# Substitutions in a nanobody against a colanic acid acetyltransferase

A loop proline, the second of two in a row, is the landmark of this site on a bacterial colanic acid biosynthesis acetyltransferase. Around it lie polar and charged residues from nearby loops and strands.

Target sequence: MQIESPNAPLRHPRAELPSHRPGDPYFRALFWRLLGQWIFRFSFHNWYALRCIILRLCGARLHPSVKIRASARIDRPWNLTMGKLSAVGDKATLNCRSRINVGDFCTISQHSKVYTQADDPLDPDSRLYTAPVNILKDAWVAADVMIMPGVTIGEGVVVGARGMVDRNLPPWTICTGQPSEPRRERPMLRRPEDDNTPRWKGAL

Starting nanobody sequence: QVQLQESGGGLVQPGGSLRLSCAASGSVSSIQMMGWYRQPPGKQREWVATIETDGPTYYADSVKGRFAISRDNAKNTVYLQMNDLKPEDTAVYYCNAMMSDGFSWGQGTQVTVSS

The predicted pose of the binder on its target:
Amino acid sequence: MQIESPNAPLRHPRAELPSHRPGDPYFRALFWRLLGQWIFRFSFHNWYALRCIILRLCGARLHPSVKIRASARIDRPWNLTMGKLSAVGDKATLNCRSRINVGDFCTISQHSKVYTQADDPLDPDSRLYTAPVNILKDAWVAADVMIMPGVTIGEGVVVGARGMVDRNLPPWTICTGQPSEPRRERPMLRRPEDDNTPRWKGAL
Amino acid sequence: QVQLQESGGGLVQPGGSLRLSCAASGSVSSIQMMGWYRQPPGKQREWVATIETDGPTYYADSVKGRFAISRDNAKNTVYLQMNDLKPEDTAVYYCNAMMSDGFSWGQGTQVTVSS
């Protein structure tokens, strides 16, 4: 068995894999670029259903209960999947060069940035890498968090404000810092059988 | 898809030691990290320790310095060495494997620390 040092260099998911960069649908991309994003951006603040409809017309796979603020930036809706009662706060950025998969009851709070493409800091040529991001059920991404390509944020994780996530985070932990690491256990949520109250309610 | 089998639990006196094992089978190449959780009597399951595929380890504050998680990649097996056990460590211990789209639990193994 090989055990790596606790101080191992920053790890990156395998970037530059073409299978992690779905091709852009020509007409949906054109519609989004010329018209759809502007309808989205200038919609009235509480028109969440309209924003979901526009995003779904552009290929996003969204549960109807998803709430995304008009000031959120989404570059490729066709690469976005979000489960029920999940939310995206003001001025959050979803860089969907590869897929971003968000589970049920997740919150991505204001000013947070989810990247699926970034420079490789260990590459002297600074080549770009592209990898999907998975945010699993009940995860809470606090304000002003940066999420790097290729990470999985485990079920029930809380990422503390101003964190930088460059590694997978284990379920039901509270993770803080730059880079964000598990610091404490998060009590598992006792979910009533039919709890439609979104976790984001106080953060949006 | 991923099946987890825990072993090694039992009855031990305070201050004693146990070593838990968790063998993974099935789609083991999809595993991104493994860890241990525990459910004390009357309480909810809580995180104990995690080991990443590439080796970094993390521990809950309540077990730091007493427990050590390790991995045998050839056997797809994760171990939890528990030293200086205390009565509050009494719980059912569960192995967890996390994948990009979810996770799997093992069946649990009982650890009882009692005089």
């Amino acid at each position: 068995m090989q055990i790596e040092s606790p101080n191992a260099p920053l790890r990156h998911p395998r970037a530059e894999l073409p299978s992690h960069r779905p091709g852009d649908p020509y007409f949906r991309a054109l519609f989004w670029r010329l018209l759809g994003q502007w309808i989205f951006r200038f919609s009235f603040h509480n028109w969440y259903a309209l924003r979901c409809i526009i995003l779904r017309l552009c290929g996003a796979r969204l549960h109807p209960s998803v709430k995304i603020r008009a000031s959120a930036r989404i570059d490729r809706p066709w690469n976005l999947t979000m489960g029920k009662l999940s939310a995206v706060g003001d001025k959050a950025t979803l860089n969907c060069r590869s897929r971003i998969n968000v589970g049920d009851f997740c919150t991505i709070s204001q000013h947070s940035k989810v990247y699926t493409q970034a420079d490789d800091p260990l590459d002297p040529d600074s080549r770009l890498y592209t990898a999907p991001v998975n945010i699993l059920k009940d995860a809470w991404v606090a304000a002003d968090v940066m999420i790097m390509p290729g990470v999985t944020i485990g079920e029930g994780v809380v990422v503390g404000a101003r964190g930088m996530v460059d590694r997978n985070l284990p379920p039901w932990t509270i993770c803080t810092g730059q880079p964000s690491e598990p610091r404490r256990e998060r009590p598992m949520l006792r979910r009533p059988e039919d709890d439609n109250t979104p976790r984001w309610k106080g953060a949006l | 898809q991923v099946q987890l089998q825990e072993s090694g639990g039992g009855l031990v006196q305070p201050g004693g030691s146990l070593r838990l094992s968790c063998a993974a089978s099935g789609s083991v190449s999809s595993i991104q990290m493994m860890g241990w959780y525990r459910q004390p009597p009357g309480k909810q399951r809580e995180w104990v320790a995690t080991i990443e595929t590439d080796g970094p380890t993390y521990y809950a504050d309540s077990v730091k310095g007493r427990f050590a998680i390790s991995r045998d990649n050839a056997k797809n097996t994760v171990y939890l060495q528990m030293n200086d056990l205390k009565p509050e460590d009494t719980a059912v211990y569960y192995c967890n494997a996390m994948m990009s789209d979810g996770f799997s639990w093992g069946q649990g193994t009982q650890v009882t620390v009692s005089s």

The structures here are computed, so every effect on binding is a prediction rather than a measurement. Residues are numbered sequentially along each chain, not by an antibody scheme.

At the start, the target's P170 and P171 meet the binder's M33, Y37, T50, M98 and F103. Each design is made from, and compared with, the best so far: the incumbent.

## D101->I

What does trading a CDR3 acid for isoleucine do? Predicted binding is reduced. Both side chains only graze the target's L136, so the contacts offer no explanation, though isoleucine may leave a hydrophobic group exposed.

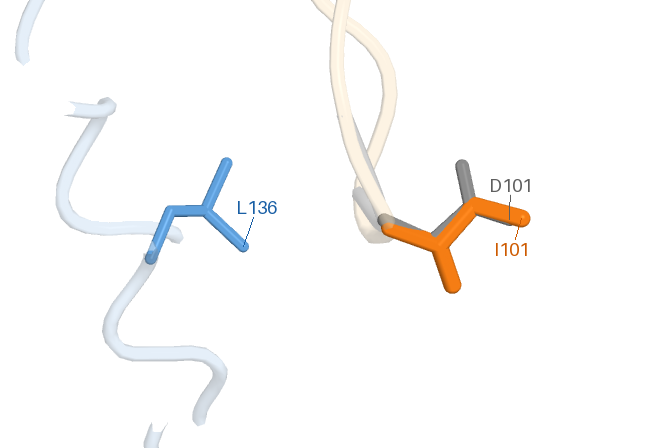
D101->I beside the target's L136, with the old side chain gray, the new one orange and target residues blue. The close-ups each come from a single predicted structure, whose polar contacts are dashed; the text goes by what most predictions agree on, which may be fewer bonds.

## T50->F

How does an aromatic ring fare in CDR2? The modelled interface deteriorates sharply. Phenylalanine rests on the target's P170 as threonine did, but despite some new contacts, the binder loses hydrogen bonds from Q44 to the target's M188 backbone and from Y58 to the target's R167. The ring may displace its neighbours.

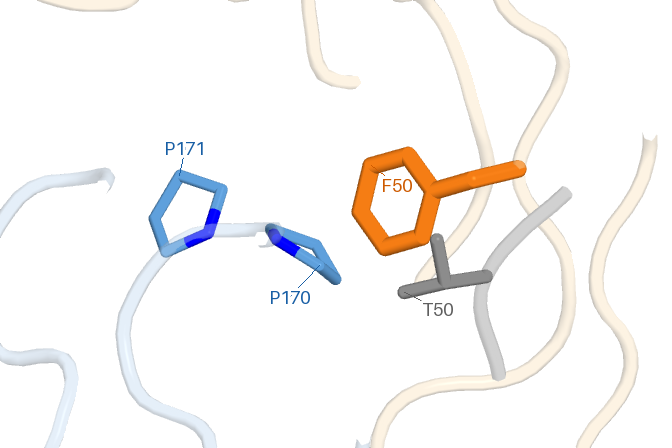
T50->F with the target's P170 and P171.

## T53->N/M98->L/F103->K

What follows from changing CDR2 and CDR3 together? Predicted binding is improved, and this design becomes the incumbent. Leucine keeps methionine's contacts with the target's T152 and P171. Lysine gives up phenylalanine's contact with P171 but forms a salt bridge with the target's E155, while position 53 stays off the interface. Charge pairing plausibly helps, but no single substitution can take the credit.

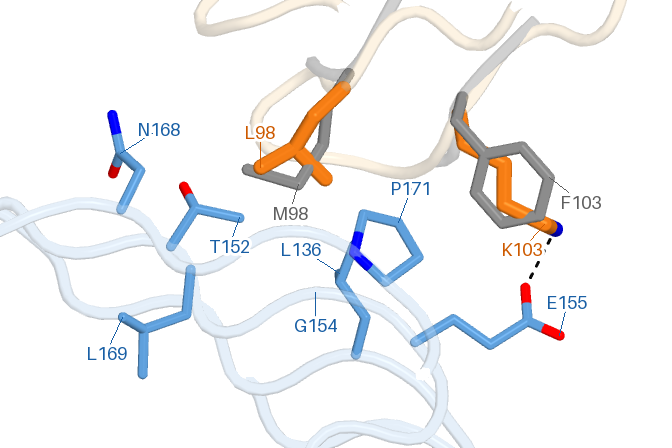
M98->L and F103->K near the target's T152, E155 and P171.

## E52->P

What is the effect of proline in CDR2? It is predicted to be severely damaging. Glutamate only brushes the target's R167, yet with proline no reliable binding arrangement emerges. Proline's constrained backbone may distort the loop.

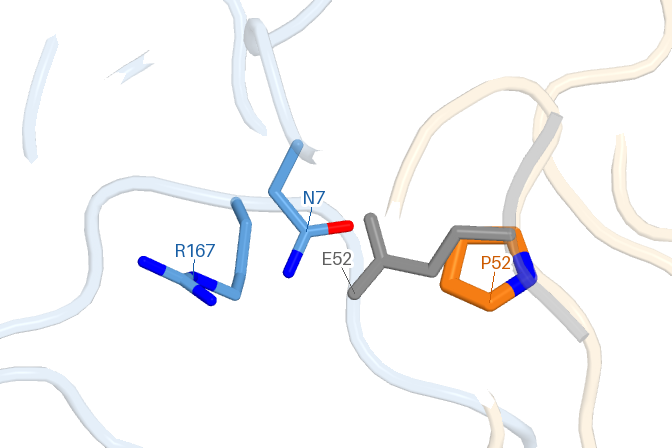
E52->P, laid onto the earlier design's pose, with the target's N7 and R167.

## P56->R

And replacing a CDR2 proline with arginine? This is predicted to stabilize the complex and is carried forward. Proline scarcely reaches the target's N7, whereas arginine forms a salt bridge with the target's E181. That pairing may outweigh the nearby positive charge of the target's R167.

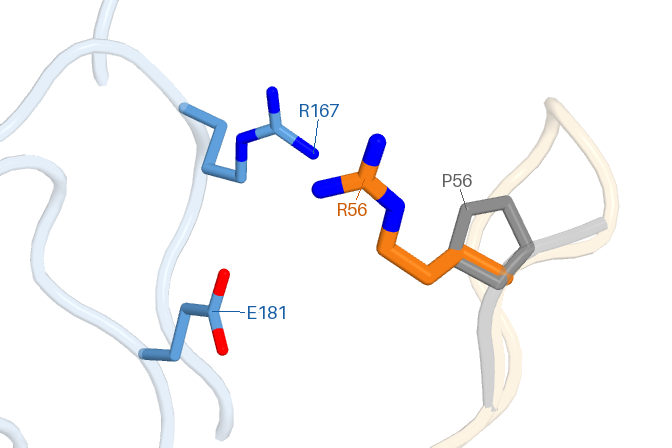
P56->R with the target's R167 and E181, the old binder laid onto the new pose.

## T50->V/D54->N/N96->R

How do these CDR2 and CDR3 substitutions combine? Predicted binding is greatly reduced. R96 gains a salt bridge with the target's E155, but position 50 moves from the target's P170 to P171, and position 54 loses its faint touch on R167. The binder repositions, and its M33 leaves the target's N168 and L169. The individual effects cannot be separated.

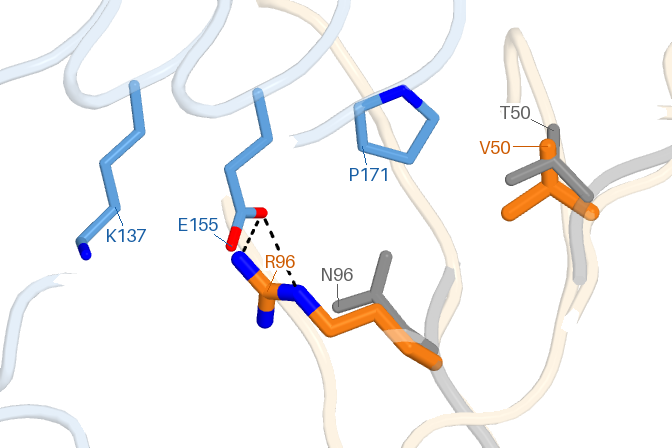
N96->R and T50->V near the target's E155 and P171, the old binder laid onto the new pose.

## L98->F

What does a larger hydrophobic residue do in CDR3? It is predicted to destabilize the complex markedly. Phenylalanine adds the target's L136 and G154 to leucine's contacts, but the binder moves and its Q32 loses a hydrogen bond to the target's T152. The ring appears too bulky for the original fit.

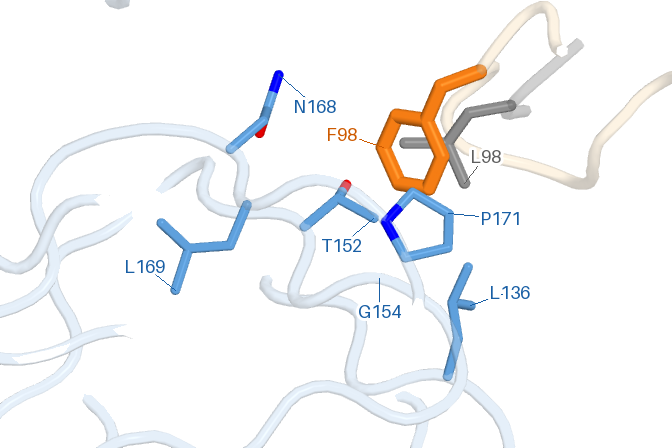
L98->F among the target's L136, T152, G154 and P171.

## Y58->H

How does histidine compare with tyrosine in CDR2? Predicted binding is essentially unchanged, so the incumbent stays. Either ring lies against the target's E181 and P182, suggesting that a flat side chain suits this surface. The binder's D54 also gains a salt bridge with the target's R167, without evident benefit.

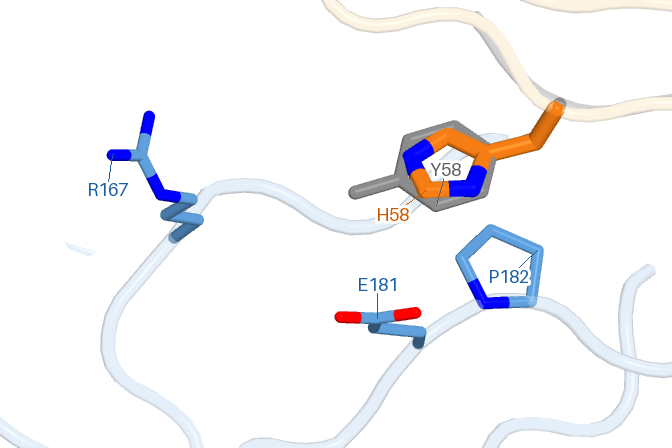
Y58->H with the target's R167, E181 and P182.

## M33->V

What happens when this CDR1 side chain is shortened? The substitution is predicted to be tolerated, though it is not kept. Methionine spans the target's N168, L169 and P170, while valine reaches only N168. The binder settles differently and its L98 picks up the target's G154, perhaps compensating.

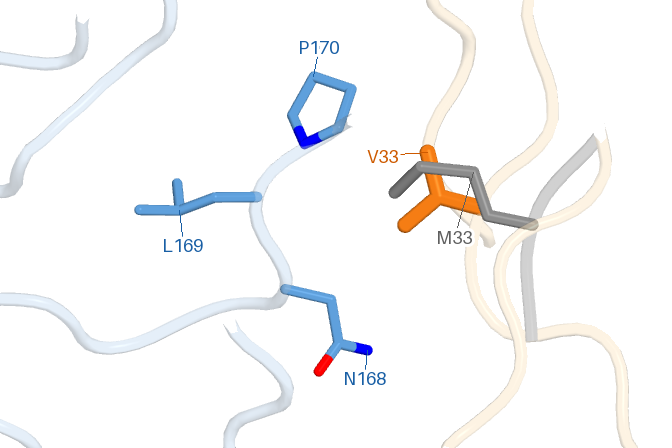
M33->V with the target's N168, L169 and P170.

## T50->I/Y58->F/N96->F

What comes of making these CDR positions more hydrophobic? The modelled interface deteriorates greatly. I50 and F58 keep their predecessors' packing partners, and F96 makes firmer contact with the target's P171. However, the binder is displaced, with Q32 leaving the target's N168 and W47 leaving its R184. Crowding near the prolines is possible, but no substitution is isolated.

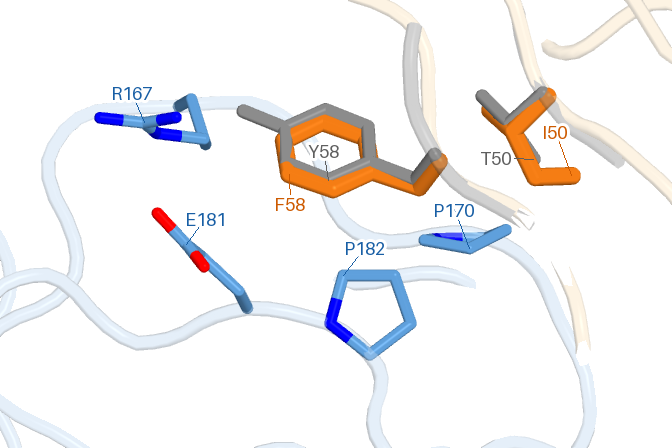
Y58->F and T50->I near the target's P170, E181 and P182, the old binder laid onto the new pose.

## T50->Y/Y58->K/L98->G

How does this mix of sizes and charge fare? It is predicted to be highly damaging, and the binder cannot be placed with confidence. The original side chains cover the target's P170, P182 and P171 respectively, so three packing positions change at once. Which matters most is unknown.

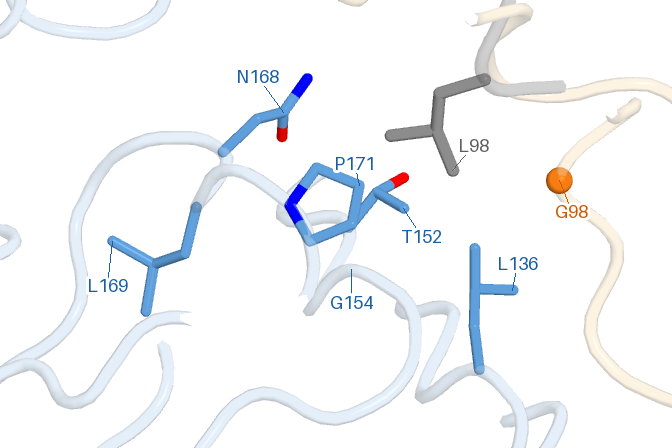
L98->G near the target's T152 and P171.

## K103->N

What does a neutral amide do in place of the CDR3 lysine? It is predicted to be advantageous and enters the incumbent. A hydrogen bond to the target's E155 replaces the salt bridge. A shorter polar side chain may engage this acid with less loss of flexibility, so a positive charge seems unnecessary.

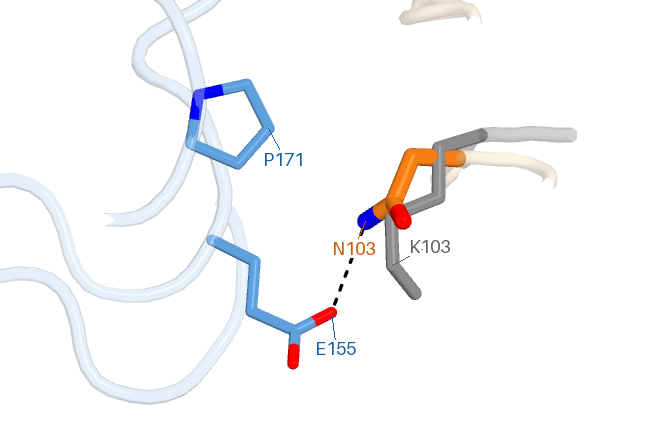
K103->N with the target's E155 and P171.

## D101->N

What if the CDR3 aspartate becomes an amide? Predicted binding is about the same, and the incumbent stands. Contact with the target's L136 remains marginal. Set beside the isoleucine result, this suggests that polarity matters here more than charge.

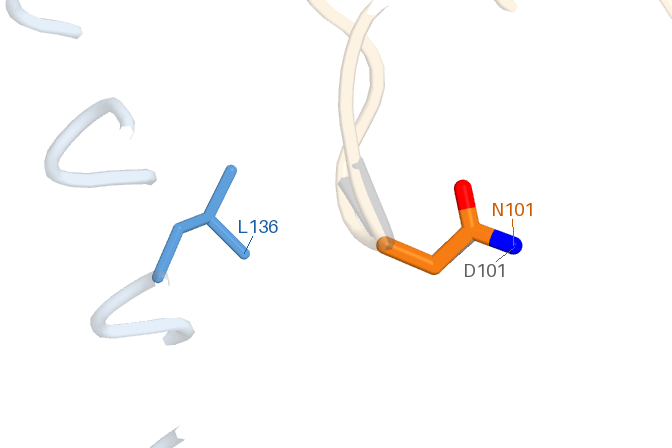
D101->N beside the target's L136.

## S100->N

How does asparagine fare one position earlier? It is predicted to be tolerated but is not adopted. Like serine, it only skims the target's N134, L136 and T152, consistent with a place at the rim.

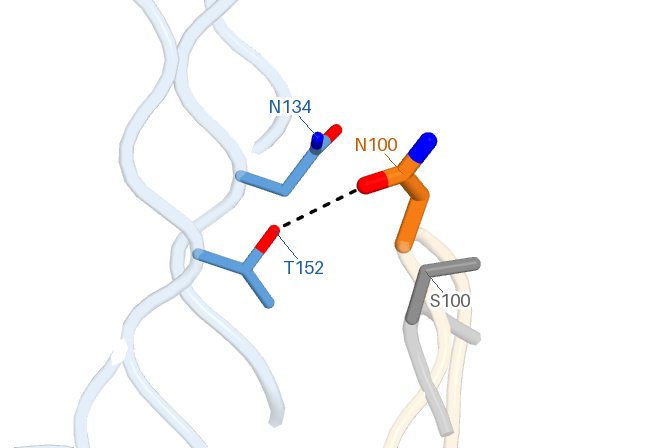
S100->N with the target's N134 and T152.

## E52->V

What does valine do in place of the CDR2 glutamate? Predicted binding is effectively unchanged, leaving the incumbent in place. The faint contact with the target's R167 disappears, as does the hydrogen bond from the binder's Y58 to that arginine. The acid seems dispensable, which supports a backbone explanation for the proline result.

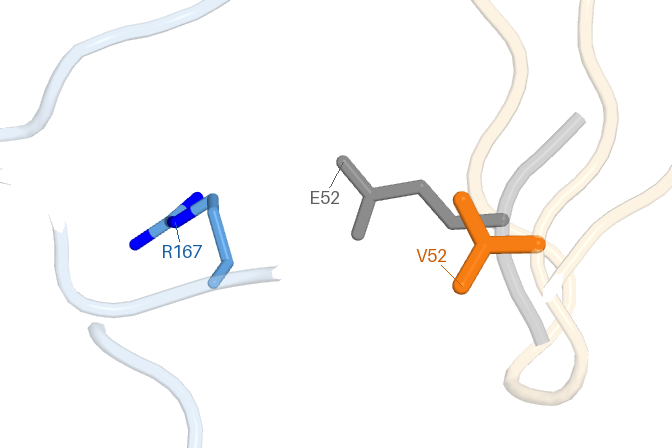
E52->V with the target's R167.

## N53->A/R56->L/L98->F

How do these nonpolar replacements work together? They are predicted to destabilize the complex strongly. Position 53 remains off the interface, and leucine at 56 removes a positive charge and hardly meets the target's R167. F98 again spreads onto the target's L136 and G154 while the binder's Q32 loses the target's N168. Its earlier result alone makes F98 the likeliest cause.

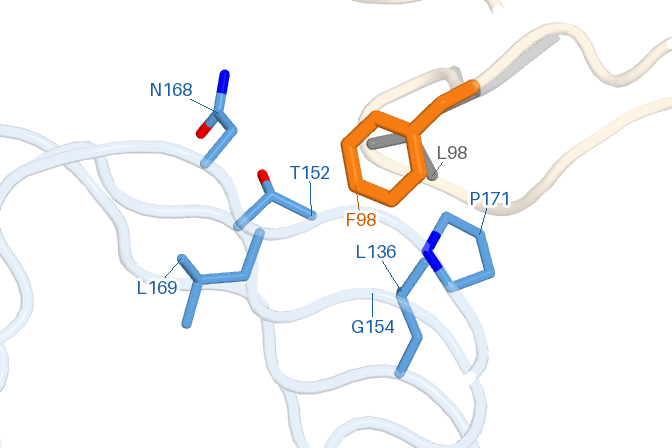
L98->F among the target's L136, T152, N168 and P171, the old binder laid onto the new pose.

## T50->D/D54->G/M99->F

What results from these changes across CDR2 and CDR3? Predicted binding is drastically reduced, with no dependable model of the complex. Beforehand, T50 rests on the target's P170, D54 has no lasting contact, and M99 grazes the target's L136 and T152. Burying an acid against proline could be costly, but the other substitutions may contribute.

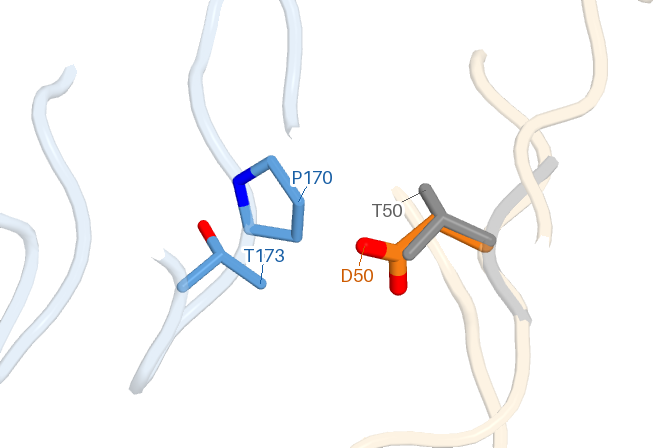
T50->D, laid onto the earlier design's pose, with the target's P170 and T173.

## The resulting design

The best design carries T53->N/P56->R/M98->L/F103->N relative to the start. Its predicted binding is greatly improved, and its interface is modelled with confidence.

Final sequence: QVQLQESGGGLVQPGGSLRLSCAASGSVSSIQMMGWYRQPPGKQREWVATIENDGRTYYADSVKGRFAISRDNAKNTVYLQMNDLKPEDTAVYYCNALMSDGNSWGQGTQVTVSS

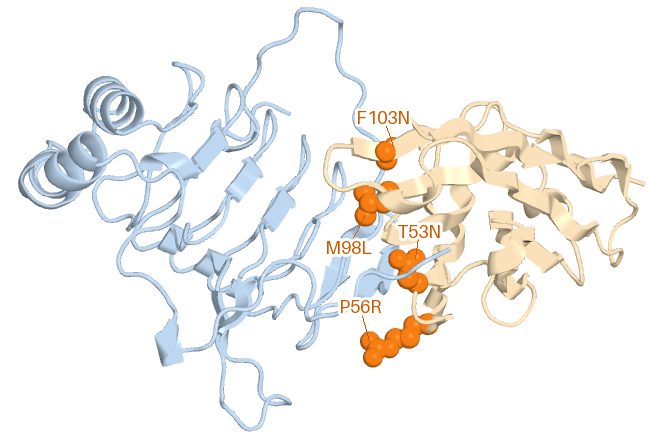
The final complex, with the target pale blue, the binder pale orange and side chains that differ from the start as orange spheres.

## What this target wants from a binder

The predictions favor modestly sized side chains against the target's proline pair: threonine at binder position 50 on P170, and leucine at 98 between T152 and P171. The binder's framework residues Y37, R45 and W47 extend the interface over the target's P171, M188 and P182 respectively, though none was varied.

Around this core, the models favor asparagine at 103 bonding to the target's E155, and tyrosine or histidine at 58 against its E181 and P182. Arginine is preferred at 56, although its salt bridge is absent from the final model. The binder's Q32 hydrogen bond to the target's T152 looks worth preserving, while position 33 accepts methionine or valine, and 100 and 101 accept small polar residues.

The predictions argue against phenylalanine at 50 or 98, proline at 52 and isoleucine at 101. Every design replacing T50 fares much worse in the models, though only phenylalanine is tested alone. Added contacts appear to be a poor trade when they disturb the fit around the prolines.